An aspartate sits in a loop of our target, a spore coat protein U/FanG domain-containing protein from Usitatibacter, with a stretch of beta strands alongside. We approach this surface with a 63-residue minibinder. Every structure and outcome here is computed, with each design judged at its predicted interface, and nothing is measured.

The target: MRPATMKLRALSLAMALCAPALPALAASCSVYSSTLAFGNYDVLSPTPLDSSTDVTILCFRTQNGETVNYTLTLSIGGGTYSMRTMNNGARTIDYNLYNSPAMTPSTIWGNGTSGTSLVSGSLPMTIVIRIATHTIYGRIPAQQDVAIGTYSGSVTLTMNY

The starting binder: DMEYVEDEDGNLIPRLRLGGEAPPFRPDGFDDPVPETAEELKAYRKRNKARRKARAAGKKLPK

Co-folded model of the target and the binder:
Amino acid sequence: MRPATMKLRALSLAMALCAPALPALAASCSVYSSTLAFGNYDVLSPTPLDSSTDVTILCFRTQNGETVNYTLTLSIGGGTYSMRTMNNGARTIDYNLYNSPAMTPSTIWGNGTSGTSLVSGSLPMTIVIRIATHTIYGRIPAQQDVAIGTYSGSVTLTMNY
Amino acid sequence: DMEYVEDEDGNLIPRLRLGGEAPPFRPDGFDDPVPETAEELKAYRKRNKARRKARAAGKKLPK
Repeated sequence: MRPATMKLRALSLAMALCAPALPALAASCSVYSSTLAFGNYDVLSPTPLDSSTDVTILCFRTQNGETVNYTLTLSIGGGTYSMRTMNNGARTIDYNLYNSPAMTPSTIWGNGTSGTSLVSGSLPMTIVIRIATHTIYGRIPAQQDVAIGTYSGSVTLTMNY
Repeated sequence: DMEYVEDEDGNLIPRLRLGGEAPPFRPDGFDDPVPETAEELKAYRKRNKARRKARAAGKKLPK
């Protein structure tokens, strides 16, 4: 009759005190914009067709004393950053988007690469809800021999903060 | 009136819509056919060049 040898291993369960660290979240922001409508393009006009729309930033404070520092970028959509296009099927019309009414190449609103600019802002959250407004300036260059039809496109607007 | 699209990670991204619901416009009621070939496009450009010149001179626009 043989006693069974039992090896008792002490299981040291060190409780990893990994309290879930809830991150201190940045402010909660949303972005709103209306359609940028150019209206009717006159192929015979010697002047460009200009339009604009507003971008509205709405932020809610999540901690006292915070400031929202942000950038706003626009994607290419169609064409290139130096000359965007809208479409009617396979047909295109050239246009661009700017962060200034001067509408120079240096004010093309893009992602800050390829010679484009972007929009930056700073929004001190001195109250629980803050709003900022920016303007997108659009131009369809004159004297494009485009066929009749409705031309449209879309561009992704991104807020980074 | 924002449009949202899904990126490759599944996030919703706001989109700016362009163009809107403007009716198509043809100045002075000209009824040019939509050019479908390179030759038709060349003719369309030539007509528009002549029309621009006439309009700047205050003359009747050629068809």

The binder lays a strand along the target and brings a helix up to that aspartate, Asp145. Mutations always refer to the binder, and each design is compared with the parent sequence, the best so far.

## Design 1: Tyr44Leu + Arg45Asn

We begin in the helix, where both residues touch the target's Asp145, and Tyr44 also hydrogen-bonds to the backbone of its Val146. The pair is predicted to be strongly deleterious. No reliable pose emerges, so we can only suspect that shorter side chains lose their hold on the loop.

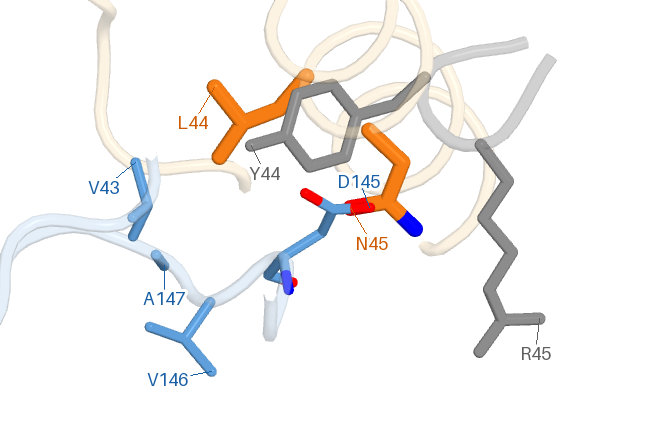
Tyr44Leu + Arg45Asn near the target's Asp145 and Val146, with old side chains gray, new ones orange and target residues blue. Dashes in these pictures mark polar contacts in a single prediction; the text counts only contacts that most of the models share.

## Design 2: Glu21Thr

Glu21, in the binder's strand, has no consistent partner. Replacing it is predicted to be neutral. Thr21 forms a backbone hydrogen bond with the target's Tyr151, and a contact elsewhere is traded for another, with no net benefit.

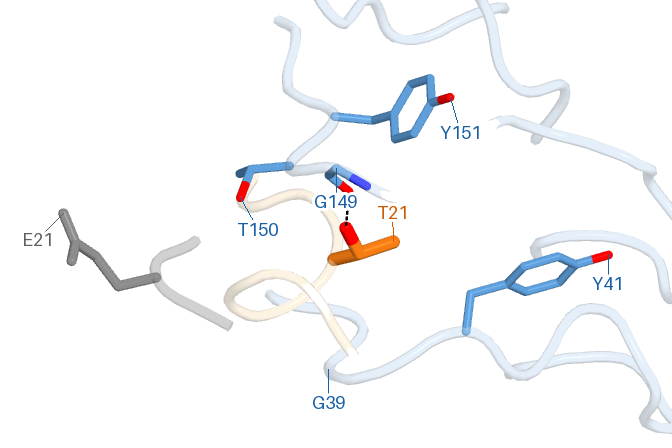
Glu21Thr near the target's Thr150 and Tyr151, with the old binder overlaid on the new pose.

## Design 3: Arg52Met

In the helix, Arg52 forms a salt bridge with the target's Asp145, hydrogen-bonds to the Val43 backbone and rests against Leu44 and Gln143. With methionine, predicted binding is far weaker. The pose is too uncertain to read, but an uncharged side chain cannot keep that salt bridge.

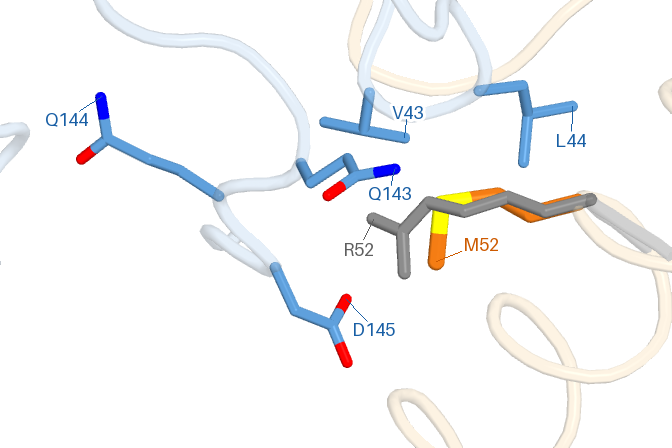
Arg52Met beside the target's Val43, Leu44 and Asp145.

## Design 4: Met2Tyr + Arg52Tyr

Now Arg52 changes along with Met2, which lies against the target's Tyr32 and Ser33. This design badly underperforms in silico. Again we have no trustworthy pose, and we cannot divide the blame between the mutations.

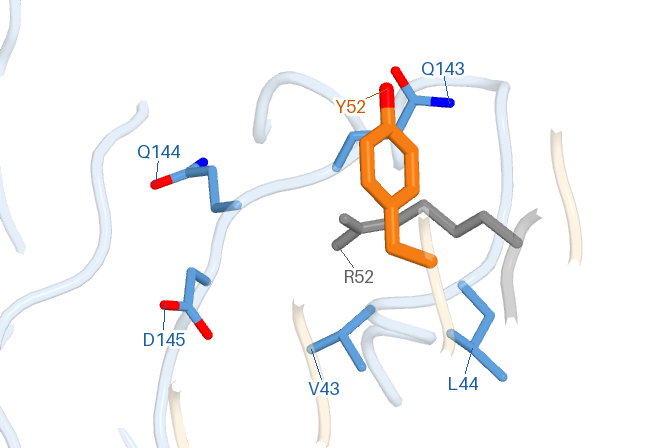
Arg52Tyr beside the target's Leu44, Gln143 and Asp145.

## Design 5: Phe25Val + Arg52Lys

Here we replace Arg52 together with Phe25, a strand residue touching the target's Asn40 and Asp42. The design is predicted to bind worse. Lysine keeps the salt bridge but loses the target's Val43 and Gln143, while valine loses Asp42. Charge alone may be insufficient, although either mutation could be responsible.

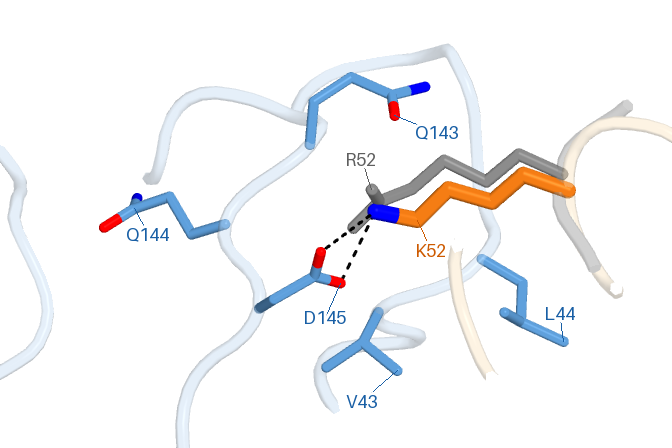
Arg52Lys beside the target's Val43, Gln143 and Asp145.

## Design 6: Ala22Ser + Pro24Lys

In the strand, Ala22 grazes the target's Gly39, Asn40 and Thr150, and Pro24 meets Ile148 and Gly149. The design scores level with the parent sequence. Ser22 makes only glancing contacts and Lys24 retains Ile148; neither adds a hydrogen bond, which may explain the tie.

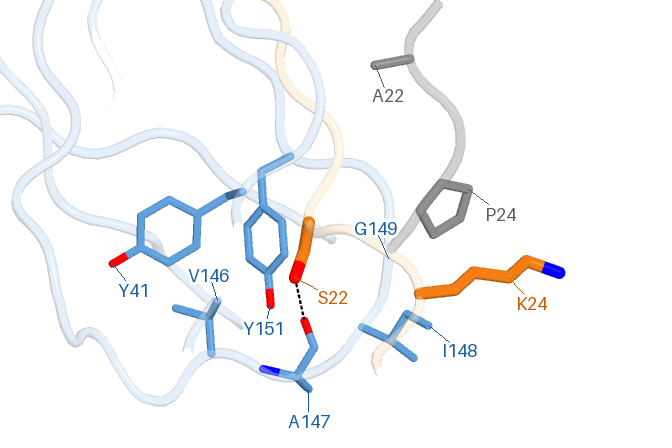
Ala22Ser + Pro24Lys near the target's Tyr41, Ile148 and Gly149, with the old binder overlaid on the new pose.

## Design 7: Pro23Glu

Between those positions, Pro23 just brushes the target's Asn40. The glutamate version outperforms the parent sequence in silico and replaces it.

Glu23 makes backbone hydrogen bonds with the target's Gly39 and Tyr41, plus a hydrogen bond to Thr150. Proline has no backbone NH to donate, so removing it probably lets the strand pair more fully. The pose also shifts: the binder's Met2 and Tyr4 now meet the target's Ser30, and its Pro14 loses a backbone bond to Leu157.

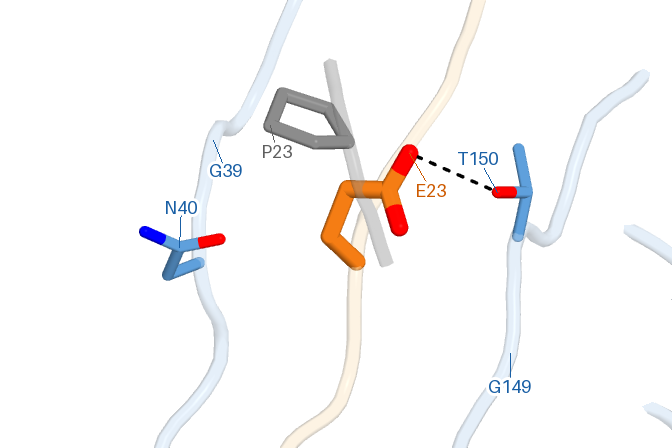
Pro23Glu near the target's Gly39, Asn40 and Thr150, with the old binder overlaid on the new pose.

## Design 8: Arg52Tyr

In the new pose, Arg52 has the same partners, and this time tyrosine comes alone. Predicted binding is weaker. The ring touches the target's Leu44 and Gln143, but the salt bridge and the Val43 bond disappear, as does the bond from the binder's Asn48 to Asp145. Packing apparently cannot replace this polar network.

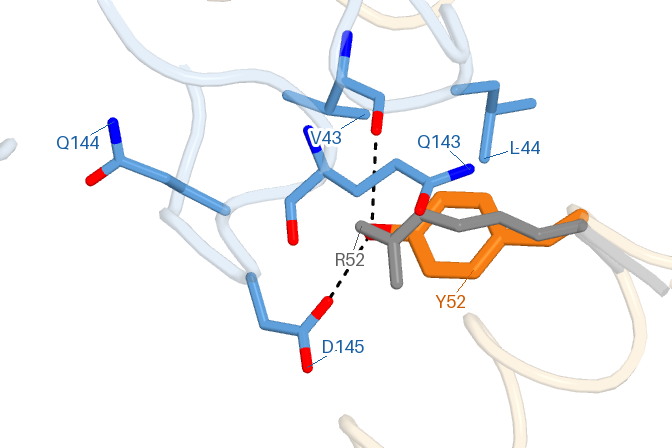
Arg52Tyr among the target's Val43, Leu44, Gln143 and Asp145.

## Design 9: Gly19Glu

Gly19 pairs through its backbone with the target's Leu36. Glutamate leaves predicted binding essentially unchanged. The same bond persists, and the added side chain finds no steady partner.

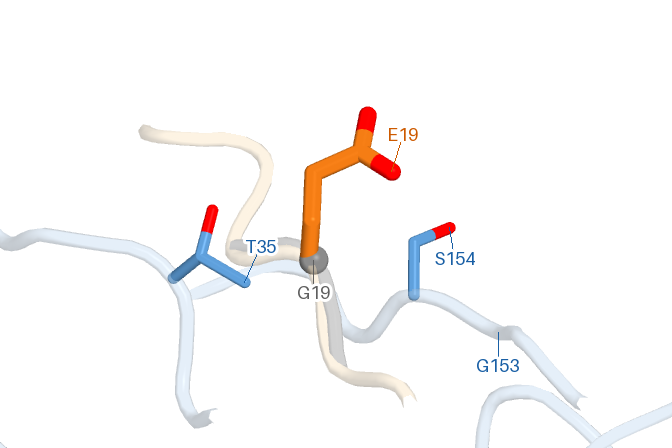
Gly19Glu near the target's Thr35, Gly153 and Ser154.

## Design 10: Pro24Ala

Pro24 now nestles against the target's Tyr41, Val146 and Tyr151. Alanine is predicted to be beneficial, and we carry it forward.

Ala24 keeps the Tyr151 contact and gains a backbone hydrogen bond with the target's Gly149, plausibly through its freed NH. Lysine made no such bond in design 6, but that design still had Pro23, so context or side-chain size may matter.

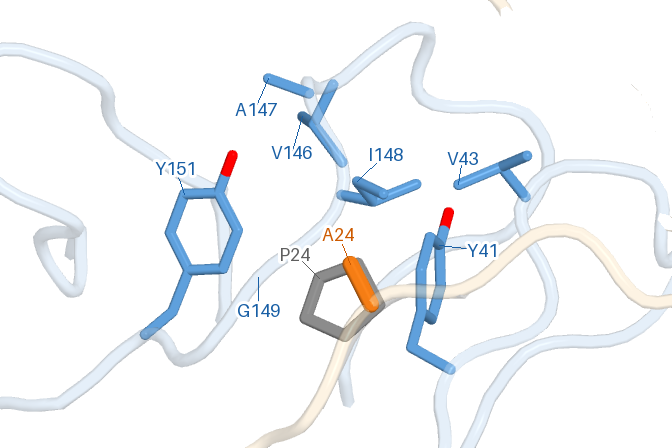
Pro24Ala among the target's Tyr41, Val146, Gly149 and Tyr151.

## Design 11: Glu21Thr + Phe25Thr

By now Glu21 pairs with the backbone of the target's Leu36 and Phe38. Phe25 pairs with its Tyr41 and Val43, and touches Asn40, Tyr41 and Asp42. The double mutant scores above the parent sequence and takes its place.

Those backbone bonds survive, and Thr25 adds a hydrogen bond to the target's Asn40. Threonine also suits beta strands, which could help at both positions. Glu21Thr was neutral earlier, but in another pose, so neither mutation gets sole credit.

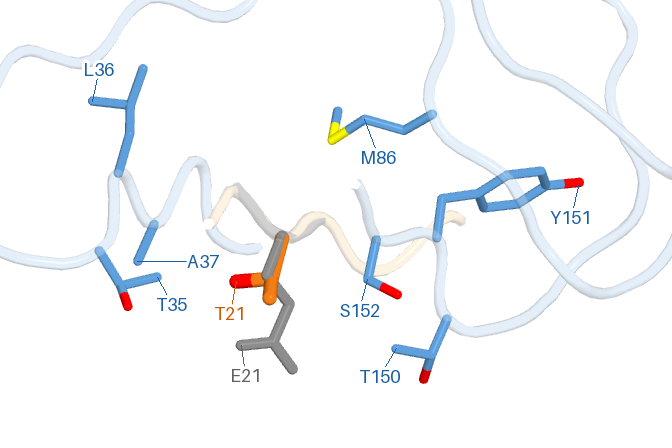
Glu21Thr near the target's Leu36, Ala37 and Ser152.

## Design 12: Leu18Phe + Arg52Met

Leu18 touches the target's Ser34 and pairs with Val155, while Arg52 still holds Asp145. Changing both is predicted to weaken binding greatly.

Phe18 reaches the target's hydrophobic Leu74, Ile136 and Leu157, though the binder's Leu16 loses Leu157. Met52 gives up arginine's polar bonds, and the binder's Asn48 releases Asp145. Given design 3, methionine is the likelier cause; phenylalanine's own effect remains unknown.

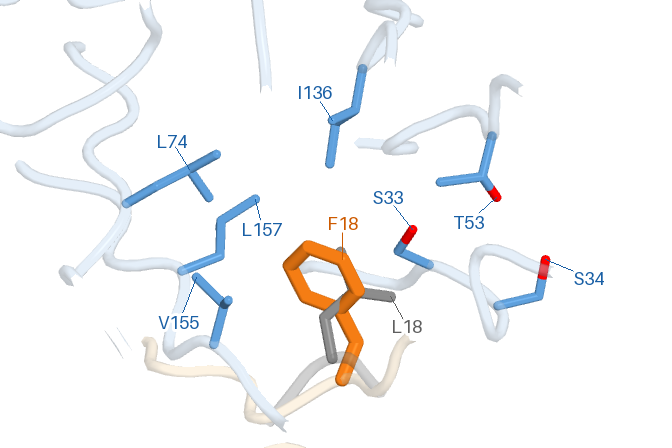
Leu18Phe near the target's Leu74, Ile136, Val155 and Leu157.

## Design 13: Val34Ala

Val34, in a binder loop, leans on the target's Arg91. Trimming it is predicted to be neutral. Alanine only skims Arg91 and Ala147, suggesting that this contact contributes little.

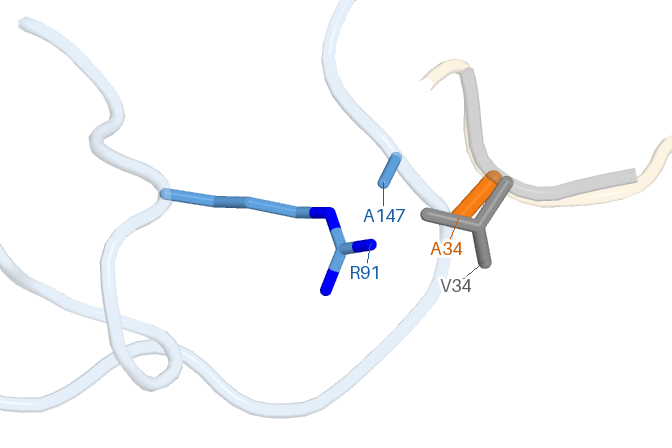
Val34Ala near the target's Arg91 and Ala147.

## Design 14: Arg52Val

We return to Arg52, spanning the target's Val43, Leu44, Gln143 and Asp145. The valine design scores far below the parent sequence. Only the Leu44 contact remains, and the binder's Tyr44 and Asn48 both lose interactions with Asp145. Arginine seems to support its neighbors' contacts as well as its own.

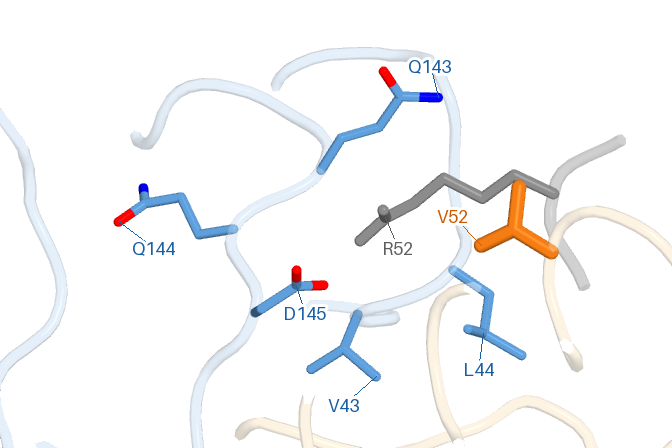
Arg52Val beside the target's Leu44, Gln143 and Asp145.

## Design 15: Ala22Val

Ala22 now shares a backbone hydrogen bond with the target's Tyr151. With valine, the design is predicted to bind about equally well. Val22 keeps that bond and settles among the target's Phe38, Tyr41, Met86, Ile93, Ile140 and Tyr151. The binder's Thr25 loses its bond to Asn40, but the contacts do not clearly explain why so much packing brings no gain.

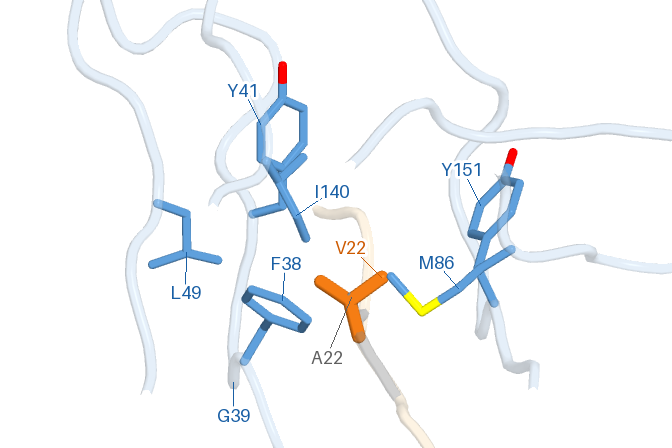
Ala22Val among the target's Phe38, Tyr41, Met86, Ile140 and Tyr151.

## Design 16: Arg45Asn + Asn48Tyr

In the helix, Arg45 touches the target's Asp145, while Asn48 hydrogen-bonds to it and contacts Leu44. This pair underperforms by a wide margin in silico.

Asn45 still touches Asp145 but carries no charge. Tyr48 lies against the target's Val43 and Leu44 without the hydrogen bond, and the binder's Tyr44 loses its Asp145 contact and Val146 bond. The network appears to unravel, though we cannot separate the mutations.

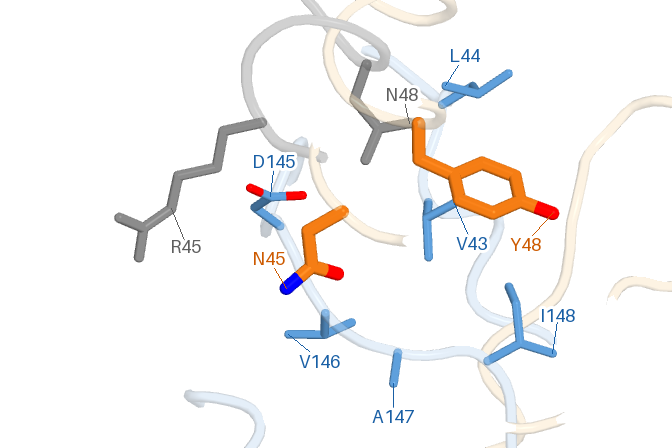
Arg45Asn + Asn48Tyr near the target's Val43, Leu44, Asp145 and Val146.

## Design 17: Gly19Glu

We revisit Gly19, still paired with the target's Leu36, in the current parent sequence. In silico, the mutation makes no appreciable difference. The backbone bond holds, while the binder's Leu18 slips off the target's Ser34. The main chain seems to do the work here.

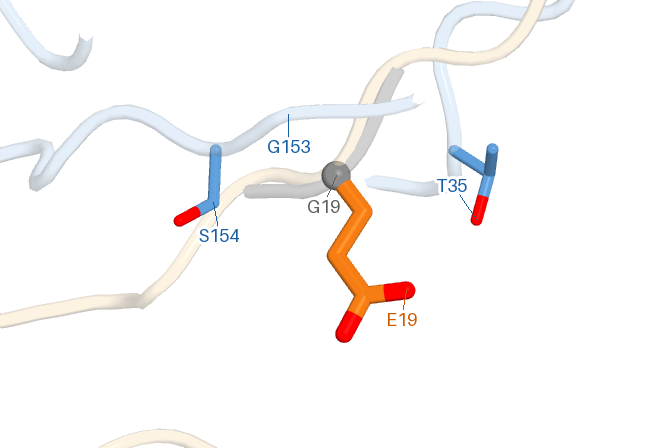
Gly19Glu beside the target's Thr35, Gly153 and Ser154.

## What the target wants

The best is design 11, carrying Glu21Thr + Pro23Glu + Pro24Ala + Phe25Thr. It has a confidently modelled interface and is predicted to bind far better than the starting binder.

Its sequence: DMEYVEDEDGNLIPRLRLGGTAEATRPDGFDDPVPETAEELKAYRKRNKARRKARAAGKKLPK

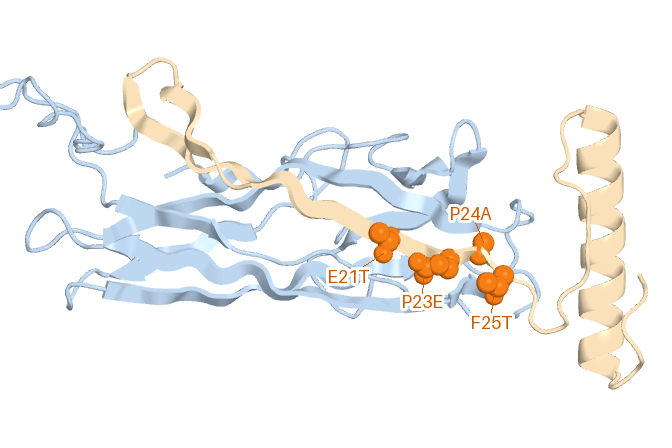
The final complex, with the target pale blue, the binder pale orange and side chains that differ from the start as orange spheres.

The predictions favor a binder strand, from residue 14 to 25, whose backbone pairs with the target on both sides: Leu36 to Val43 along one edge and Gly149 to Met159 along the other. They favor avoiding proline at binder positions 23 and 24, with glutamate and alanine serving there, and they favor threonines at 21 and 25 as a pair. Positions 19, 22 and 34 tolerate the alternatives tried, and extra hydrophobic contact at 22 earns nothing.

In the helix, the predictions favor keeping the polar cluster around the target's Asp145: an aromatic hydrogen-bonding side chain at Tyr44, positive charge at Arg45 and a small amide at Asn48, although these were only changed in pairs. The clearest preference is for Arg52, long and charged, which reaches both Asp145 and the target's Val43 backbone. Avoid trading it for a hydrophobic or aromatic side chain; every design that replaces it, even the one with lysine, is predicted to bind worse.